Mutating a minibinder against a TfoX C-terminal domain-containing protein

The target is a TfoX C-terminal domain-containing protein from Pseudomonadota.

Target sequence: MLDAYEKQPKRLRELNGFGPRSEEILAEVGIYSVEDFMAIDPYVLYAKIKPMKGMGLNSIYSIIGARENISWIEIKNTRKEEILMVLDDMGLAPK

Starting binder sequence: SLRALRETARQIKELAARIAREFGGNREFRRRLQQFQRAFNAREPNGEEVVDRFMKARRALDAGDASGEGQRAFKRLLQLFLRYLALRRAL

Backbone model:
Amino acid sequence: MLDAYEKQPKRLRELNGFGPRSEEILAEVGIYSVEDFMAIDPYVLYAKIKPMKGMGLNSIYSIIGARENISWIEIKNTRKEEILMVLDDMGLAPK
Amino acid sequence: SLRALRETARQIKELAARIAREFGGNREFRRRLQQFQRAFNAREPNGEEVVDRFMKARRALDAGDASGEGQRAFKRLLQLFLRYLALRRAL
Repeated sequence: MLDAYEKQPKRLRELNGFGPRSEEILAEVGIYSVEDFMAIDPYVLYAKIKPMKGMGLNSIYSIIGARENISWIEIKNTRKEEILMVLDDMGLAPK
Repeated sequence: SLRALRETARQIKELAARIAREFGGNREFRRRLQQFQRAFNAREPNGEEVVDRFMKARRALDAGDASGEGQRAFKRLLQLFLRYLALRRAL
């Protein structure tokens, strides 16, 4: 019920918590548009960007926050346990 | 709702007990699963501890579960626990 009632950002850098660097990162893994970003599973996307230099756990909070228009800090503070368990199941959680 | 949260917690406790009976031949897994059960059943569970214990039990199971049946059972437990966390967040 969310995106249909809000003005949709036209560029990836306009998403909550994103900027020009986020566009560059996403372009390296083949994501060029907001539509493509919203269509890909956030955990699949995280798996694609995790090997890139400088990427850490905050990236999954940022991806989810941008999708839901919620700050990544709020995602971390309220959903960290859920996210870590999903990542662990995928073999992507920190040691 | 509080009723749904309590029911989901009951389902987690029952499934964890069944997993312990069926796959407890793996001694390390049994020990780790018991640690999860105690953490989850505590009077005031610590969410970070519960998640840590859950992940350690899963990793111990993965190390010893050649058939994959325990891993599939643990995935069902994961789904219940994710539902539990979502219900708790809604309170």

All structures and binding outcomes described here come from computation, and none has been measured.

1. Q: What happens when the starting binder takes Met55→Tyr, Arg59→Ile and Lys75→Tyr? A: The modelled interaction gets weaker, so the start remains the parent sequence, the best so far and the basis for the next variant. In it, Met55 rests against target Asp88, while Arg59 and Lys75 form salt bridges with target Asp88 and Asp89, respectively. Removing two positive charges beside these acids may be the cost, but the variant cannot be placed reliably on the target.

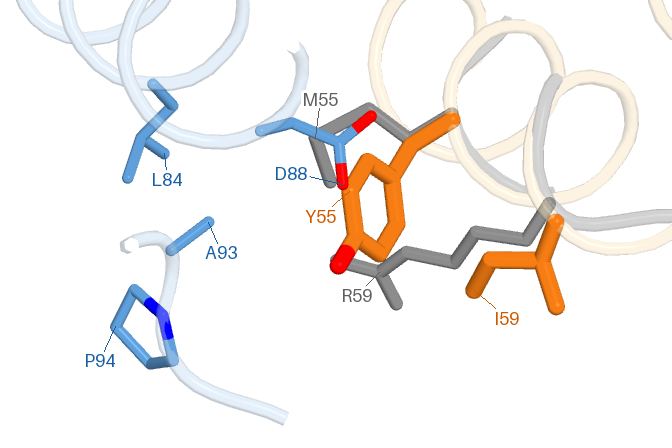
Met55→Tyr and Arg59→Ile are overlaid on the parent pose, with old side chains gray, new ones orange and target Leu84, Asp88, Ala93 and Pro94 blue. In every panel, a dashed line is a polar contact in that particular model; the text follows the consensus of the predictions, so the two can differ.

2. Q: What if Met55 stays, and the mutations are Arg59→Ser and Lys75→Ile? A: This variant is disfavored by the calculation. Neither serine nor isoleucine can form a salt bridge with target Asp88 or Asp89. Its pose is uncertain, but the result suggests that at least one of those charge pairs helps the parent sequence.

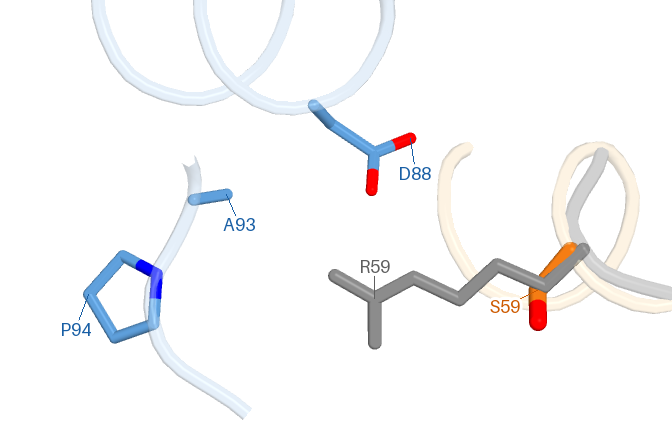
Arg59→Ser is shown on the parent pose near target Asp88, Ala93 and Pro94.

3. Q: How does the binder respond to Gln35→Glu in helix 2 and Glu44→Asp in a loop? A: It becomes a poorer predicted binder. Neither original residue keeps a steady hold on the target, and the variant has no dependable placement, so the contacts do not explain this result.

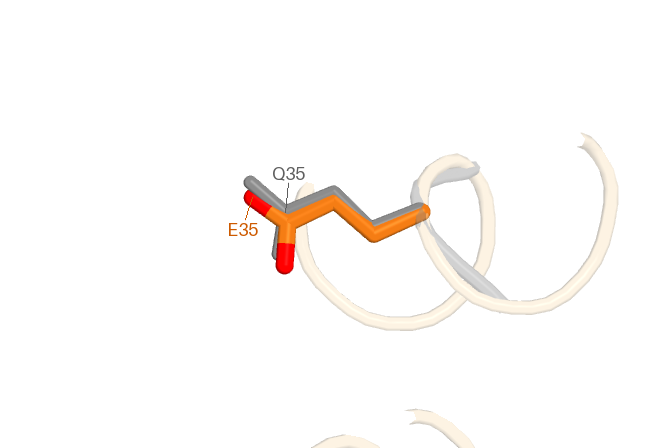
Gln35→Glu is overlaid on the parent pose, with no target residue near enough to draw.

4. Q: What comes of combining Gly47→Ala, Arg58→Leu and Leu82→Phe? A: The modelled interface deteriorates. In the parent sequence, Gly47 only grazes target Glu81, but Arg58 lies against target Asp88, pairs with its charge and hydrogen-bonds to its backbone. Leu82 fits against target Glu82, Met85 and Val86. Leucine cannot supply arginine's polar bonds, and phenylalanine might crowd its neighbors, though no clear pose emerges to check either idea.

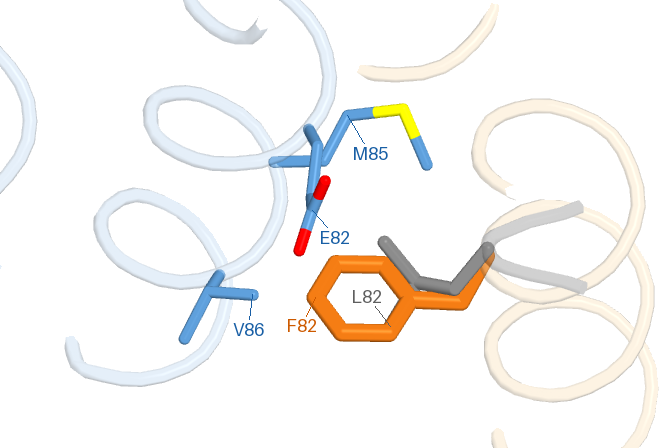
Leu82→Phe is laid onto the parent pose beside target Glu82, Met85 and Val86.

5. Q: How do Arg58→Gly, Leu78→Phe and Arg89→Leu fare together? A: The calculation disfavors them. They remove the salt bridges from Arg58 to target Asp88 and from Arg89 to target Glu82, and enlarge a side chain that sits against target Met85 and Asp89. Glycine may also loosen helix 3. The binding geometry is unresolved, and any of the three could be responsible.

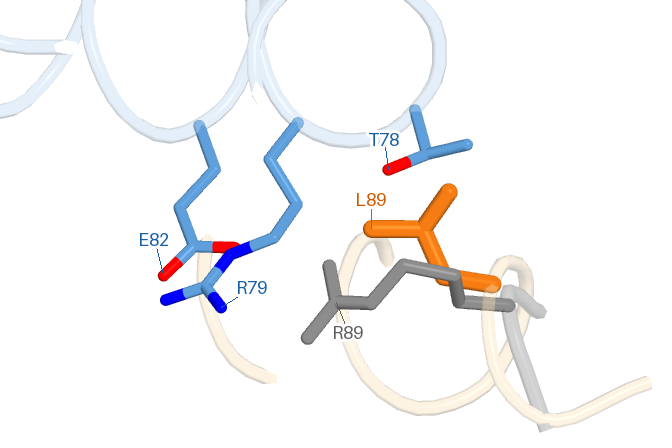
Arg89→Leu appears on the parent pose with target Thr78, Arg79 and Glu82.

6. Q: What is the effect of Phe54→Ile, Arg58→Leu and Arg89→Ala? A: The modelled interaction weakens. Phe54 normally leans on target Met85, and the two arginines pair with target Asp88 and Glu82. Removing Arg89 should ease its repulsion from target Arg79, but any such relief seems outweighed by the losses. No trustworthy pose is found.

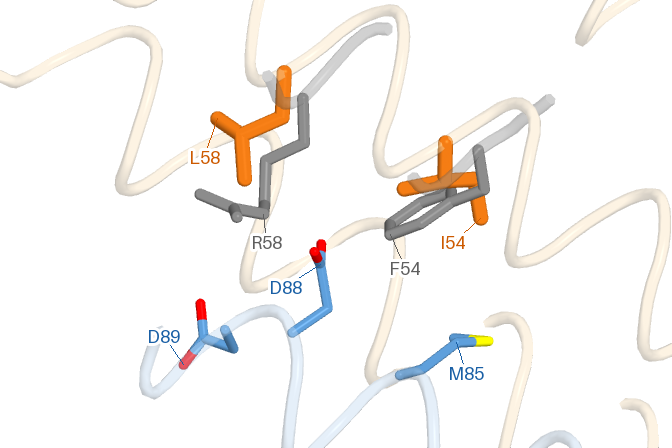
Arg58→Leu and Phe54→Ile are set on the parent pose near target Met85, Asp88 and Asp89.

7. Q: Where do Glu48→Gln and Arg59→Gly, both in helix 3, leave the design? A: It is a poorer predicted binder. Glu48 hardly reaches target Glu81, whereas Arg59 has a salt bridge to target Asp88. Trading that arginine for a flexible glycine is a plausible cause, although the variant's own contacts cannot be assigned.

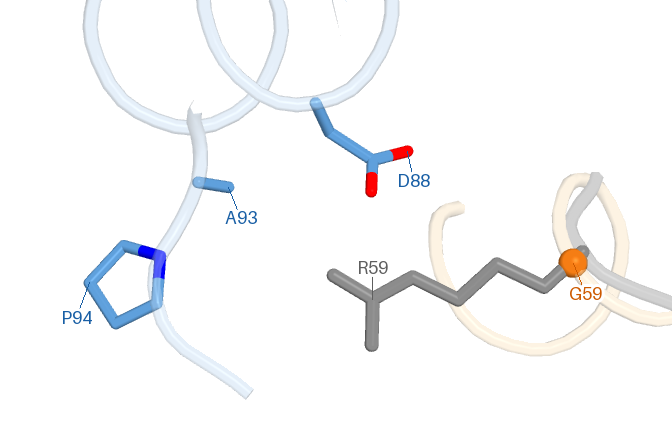
Arg59→Gly is superimposed on the parent pose by target Asp88, Ala93 and Pro94.

8. Q: What do Gly47→Met in helix 3 and Ala86→Lys in helix 4 do? A: The modelled interaction gets much stronger, and this variant becomes the parent sequence. Where Ala86 has no consistent target contact, Lys86 lies against target Glu82, bringing a positive side chain to an acidic one. Binder Leu85 also gains contact with target Met85. Met47 only brushes target Glu81, as glycine does, but may steady the helix. Since the mutations arrive together, neither can take sole credit.

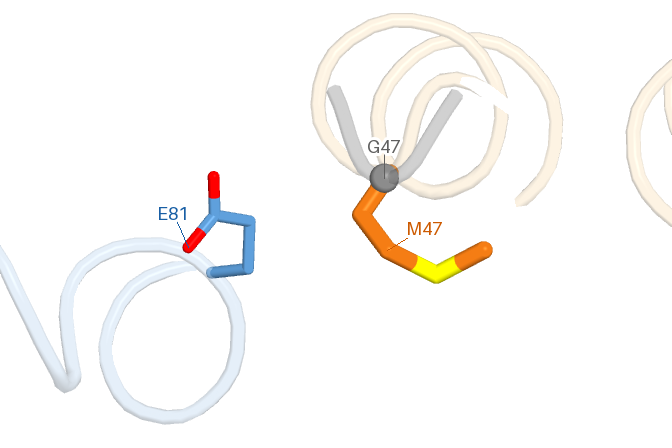
Gly47→Met is shown beside target Glu81.

9. Q: How does this parent sequence take Leu85→His and Arg89→Gln? A: The modelled interface deteriorates sharply. Leu85 nestles among target Glu81, Glu82 and Met85, while Arg89 touches target Thr78 and Arg79 and pairs with Glu82. The more polar histidine probably suits that snug position less well, and glutamine lacks the charge for a salt bridge. Where the variant would sit is unclear.

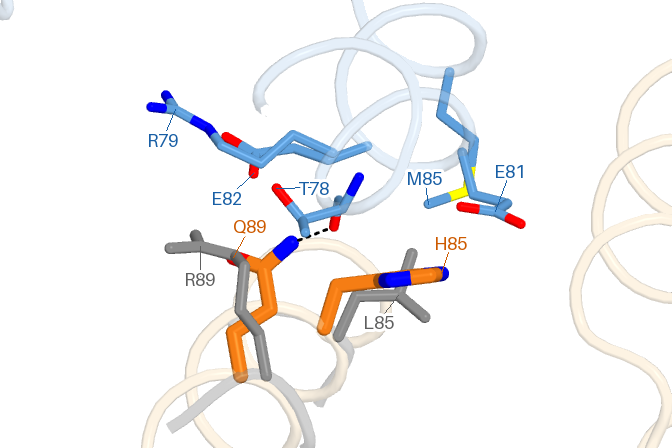
Leu85→His and Arg89→Gln appear with target Thr78, Arg79, Glu81, Glu82 and Met85.

10. Q: What follows from Met55→Glu, Leu78→Arg and Arg89→Gly? A: The result is a far poorer predicted binder. In the parent sequence, Met55 covers target Leu84, Met85 and Asp88, and Leu78 meets target Met85 and Asp89. Charges are likely to be costly around the target's nonpolar Met85, Glu55 could repel target Asp88, and Gly89 gives up the bridge to target Glu82. Without a reliable pose, these remain inferences.

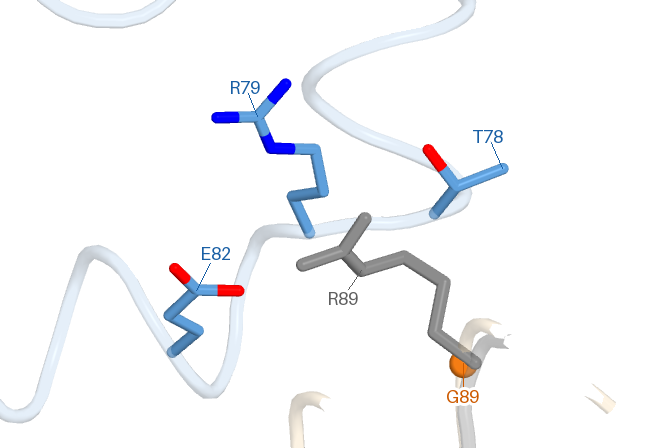
Arg89→Gly is placed on the parent pose near target Thr78, Arg79 and Glu82.

11. Q: What does Lys86→Leu do on its own? A: It is strongly disfavored by the calculation. Lys86 rests on target Glu82, and with leucine there the binder has no well-defined placement. This single mutation shows that position 86 matters even with Met47 present, probably because a long, positive side chain suits the target glutamate better than a branched, nonpolar one.

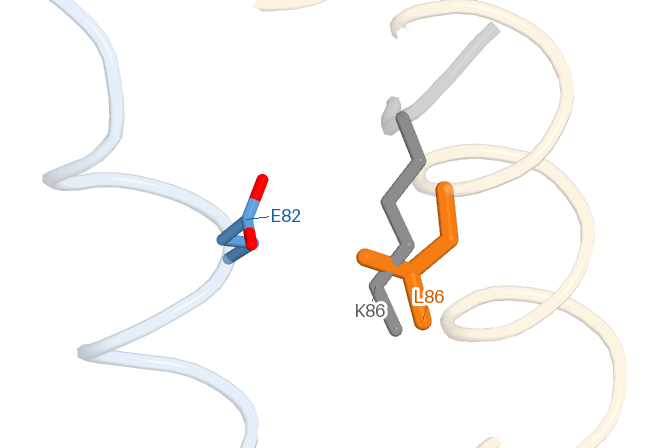
Lys86→Leu is drawn next to target Glu82.

12. Q: How does the pair Glu48→Trp and Val51→Leu perform? A: The modelled interaction gets much weaker. In this parent sequence, Glu48 forms a salt bridge with target Lys80, despite the like charge of target Glu81 nearby, and Val51 tucks against target Glu81 and Met85. The lost bridge or the added bulk could each explain why no convincing arrangement emerges.

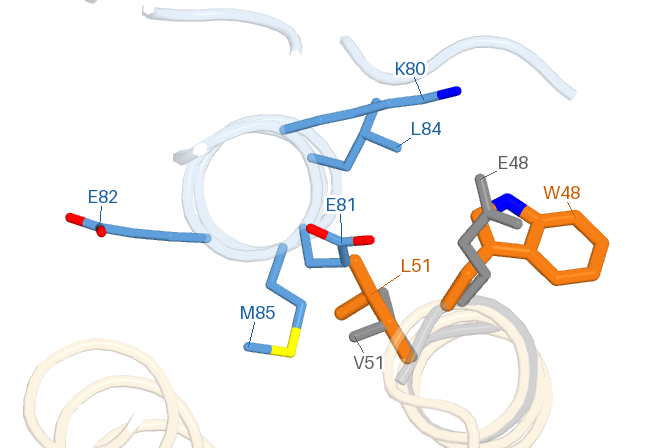
Glu48→Trp and Val51→Leu are overlaid on the parent pose by target Lys80, Glu81, Glu82, Leu84 and Met85.

13. Q: What happens with Phe81→Leu alone, in helix 4? A: The variant is a better predicted binder and takes over as the parent sequence. Both side chains make contact with target Met85, so the gain involves no new partner. The smaller, more flexible leucine may fit the methionine more comfortably, but the contacts alone do not settle the reason.

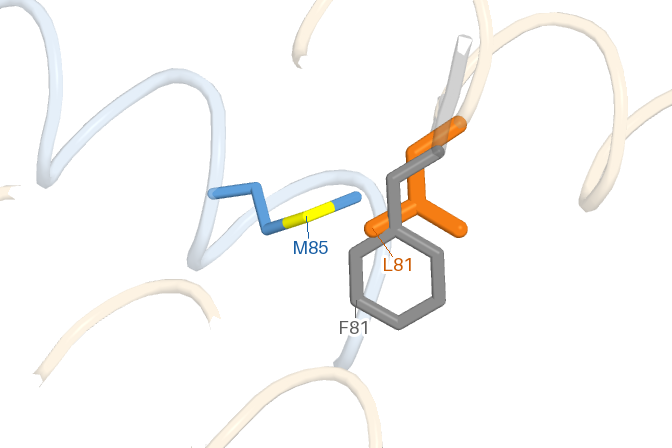
Phe81→Leu is shown with target Met85.

14. Q: What is the outcome of Met55→Ile, Gly70→Ala and Leu78→Ala? A: The modelled interface improves greatly, and all three pass into the parent sequence. Ile55 keeps contact with target Leu84 and Asp88 but leaves Met85. Ala78 gives up target Asp89 and only skims Met85, while position 70 has no steady target contact before or after. Binder Arg89 now also packs against target Glu82.

There are further losses: Arg58's hydrogen bond to the backbone of target Asp88, Arg59's salt bridge to that residue, and Lys75's packing against target Asp89. The contacts therefore do not readily explain the gain. Ala70 may stabilize helix 4, or shorter side chains may let the helices seat better, but no mutation here is tested separately.

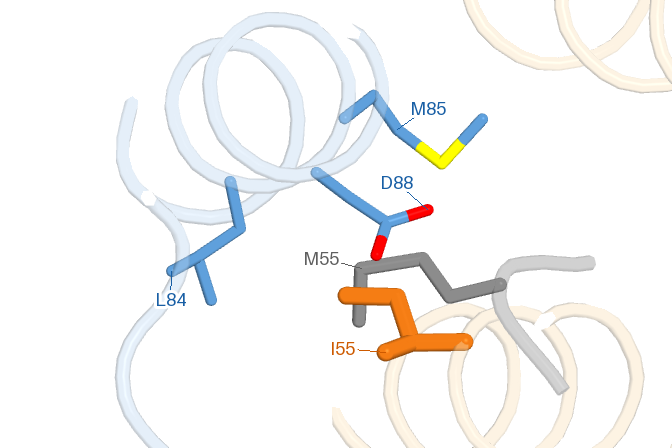
Met55→Ile appears beside target Leu84, Met85 and Asp88.

15. Q: What do Val51→Ala, Leu81→Gly and Arg89→Tyr bring? A: They make a much poorer predicted binder. Val51 and Leu81 both press against target Met85, with Val51 also reaching target Glu81, so shrinking them probably leaves the methionine poorly covered. Tyrosine also cannot replace Arg89's salt bridge to target Glu82. The variant's position is too uncertain to read contacts from.

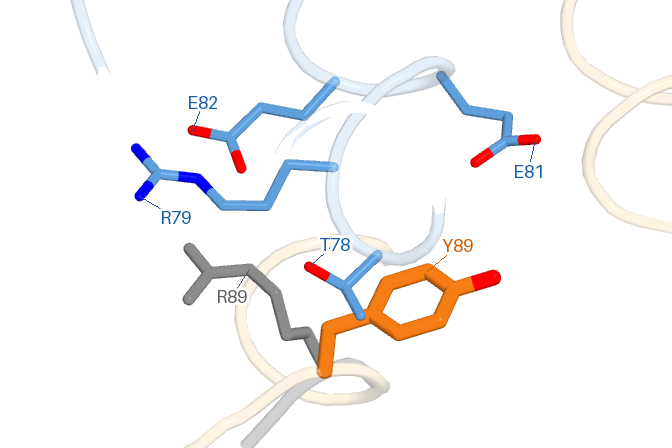
Arg89→Tyr is drawn with target Thr78, Arg79, Glu81 and Glu82.

16. Q: How do Glu48→Tyr and Ile55→Arg affect the design? A: The calculation disfavors them by a wide margin. In the parent sequence, Glu48 lies near target Glu81, and Ile55 sits on target Leu84 and Asp88. The variant docks differently: Tyr48 meets target Tyr5, Lys7, Gln8, Pro9 and Met38, and Arg55 just grazes target Leu2, Asp3 and Glu6. These new contacts apparently do not make up for leaving the original site.

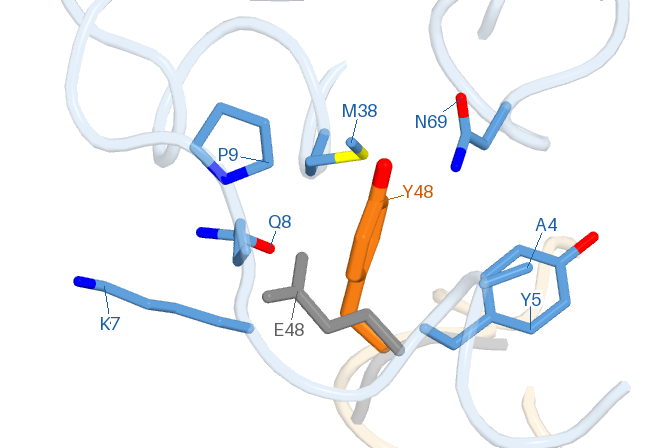
Glu48→Tyr is shown with the old binder laid onto the new pose, near target residues including Tyr5, Lys7, Gln8, Pro9 and Met38.

17. Q: What results from Ile19→Met, Arg58→Ser and Lys86→Glu? A: The modelled interaction becomes far weaker. Ile19, in helix 1, has no regular contact with the target. Ser58 cannot keep the salt bridge to target Asp88, and Glu86 would put a negative charge against target Glu82. No firm pose is available, but the result agrees with the earlier replacements of Arg58 and Lys86.

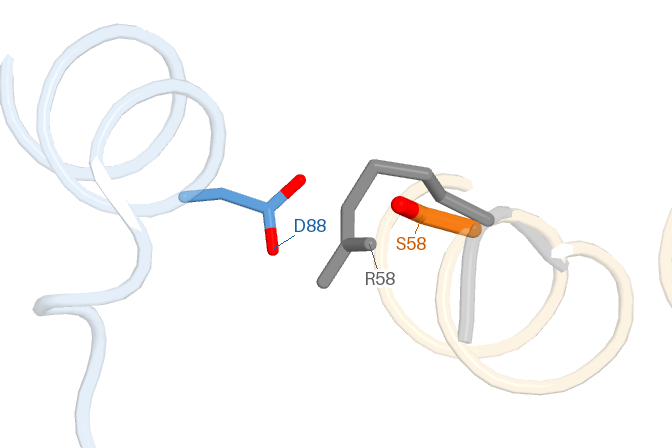
Arg58→Ser is laid onto the parent pose beside target Asp88.

18. Q: What about Glu48→Ile with Arg59→Pro? A: The modelled interface deteriorates substantially. Ile48 replaces a like-charge encounter with packing against target Glu81, which looks helpful in itself. However, Pro59 loses arginine's hydrogen bond to the backbone of target Pro94, and binder Lys75 loses its salt bridge to target Asp89. Proline tends to distort helices, making it the likelier cause, though the pair is not separated.

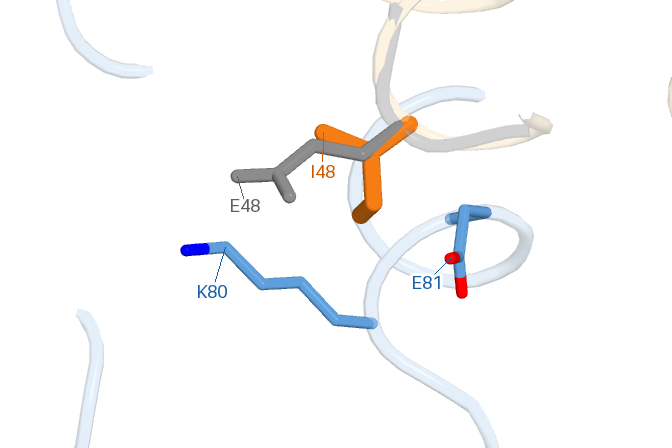
Glu48→Ile appears with target Lys80 and Glu81.

19. Q: How does the binder fare with Glu48→Asp, Ile55→Leu and Arg58→Ala? A: It is heavily disfavored by the calculation. Asp48 keeps a negative charge at the position near target Glu81, and Leu55 stays nonpolar where isoleucine meets target Leu84 and Asp88. Ala58 is the largest chemical change, removing the salt bridge to target Asp88. It is the natural suspect, but the pose is undetermined and the subtler mutations may contribute.

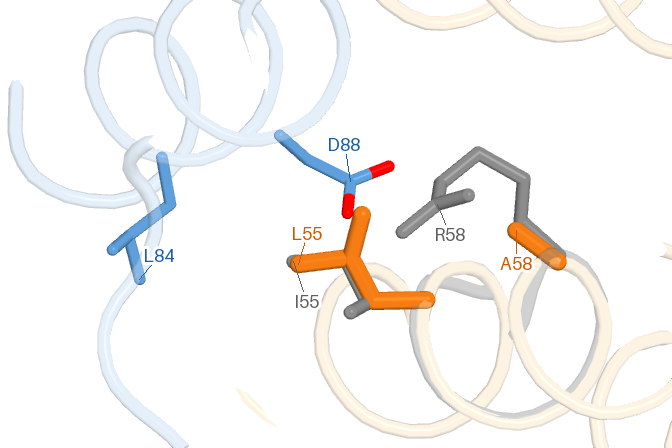
Ile55→Leu and Arg58→Ala are set on the parent pose near target Leu84 and Asp88.

The best design overall is variant 14, a far better predicted binder than the start, with a confidently modelled interface. It carries Gly47→Met, Met55→Ile, Gly70→Ala, Leu78→Ala, Phe81→Leu and Ala86→Lys.

Final binder sequence: SLRALRETARQIKELAARIAREFGGNREFRRRLQQFQRAFNAREPNMEEVVDRFIKARRALDAGDASGEAQRAFKRLAQLLLRYLKLRRAL

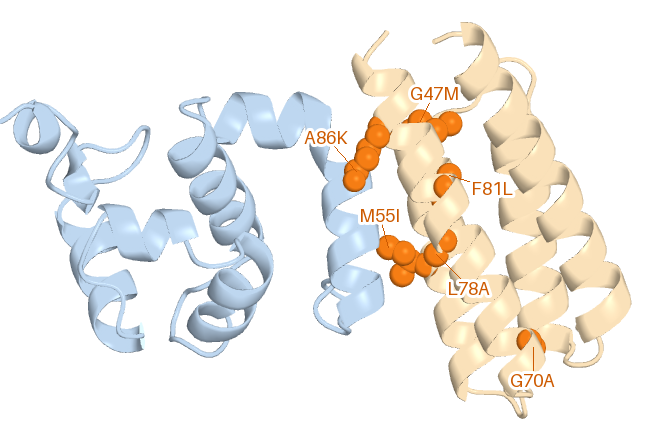
The whole final complex shows the target in pale blue and the binder in pale orange, with side chains that differ from the start as orange spheres.

Against this target, the predictions favor a binder that lays helices 3 and 4 against the acidic helical stretch around target Met85, with a nonpolar center. Binder Val51, Phe54 and Leu81 surround that methionine, with leucine preferred to phenylalanine at 81. Ile55 covers target Leu84 and Asp88, Leu82 meets target Glu82 and Val86, and Leu85 lies on target Glu81 and Glu82. Met47, Ile55, Ala70 and the small Ala78 are favored only as parts of combinations.

Around that center, the predictions favor long, positive side chains: Arg58 for target Asp88, Lys75 for target Asp89, and Lys86 and Arg89 for target Glu82, while Arg59 reaches the backbone of target Pro94. Of these, only Lys86 is tested alone, but every variant that removes any of them fares worse.

The calculations argue against stripping those charges, putting polar or charged residues into the nonpolar center, resizing Val51, or introducing glycine or proline into the contacting helices, although these warnings rest mostly on mutations made together.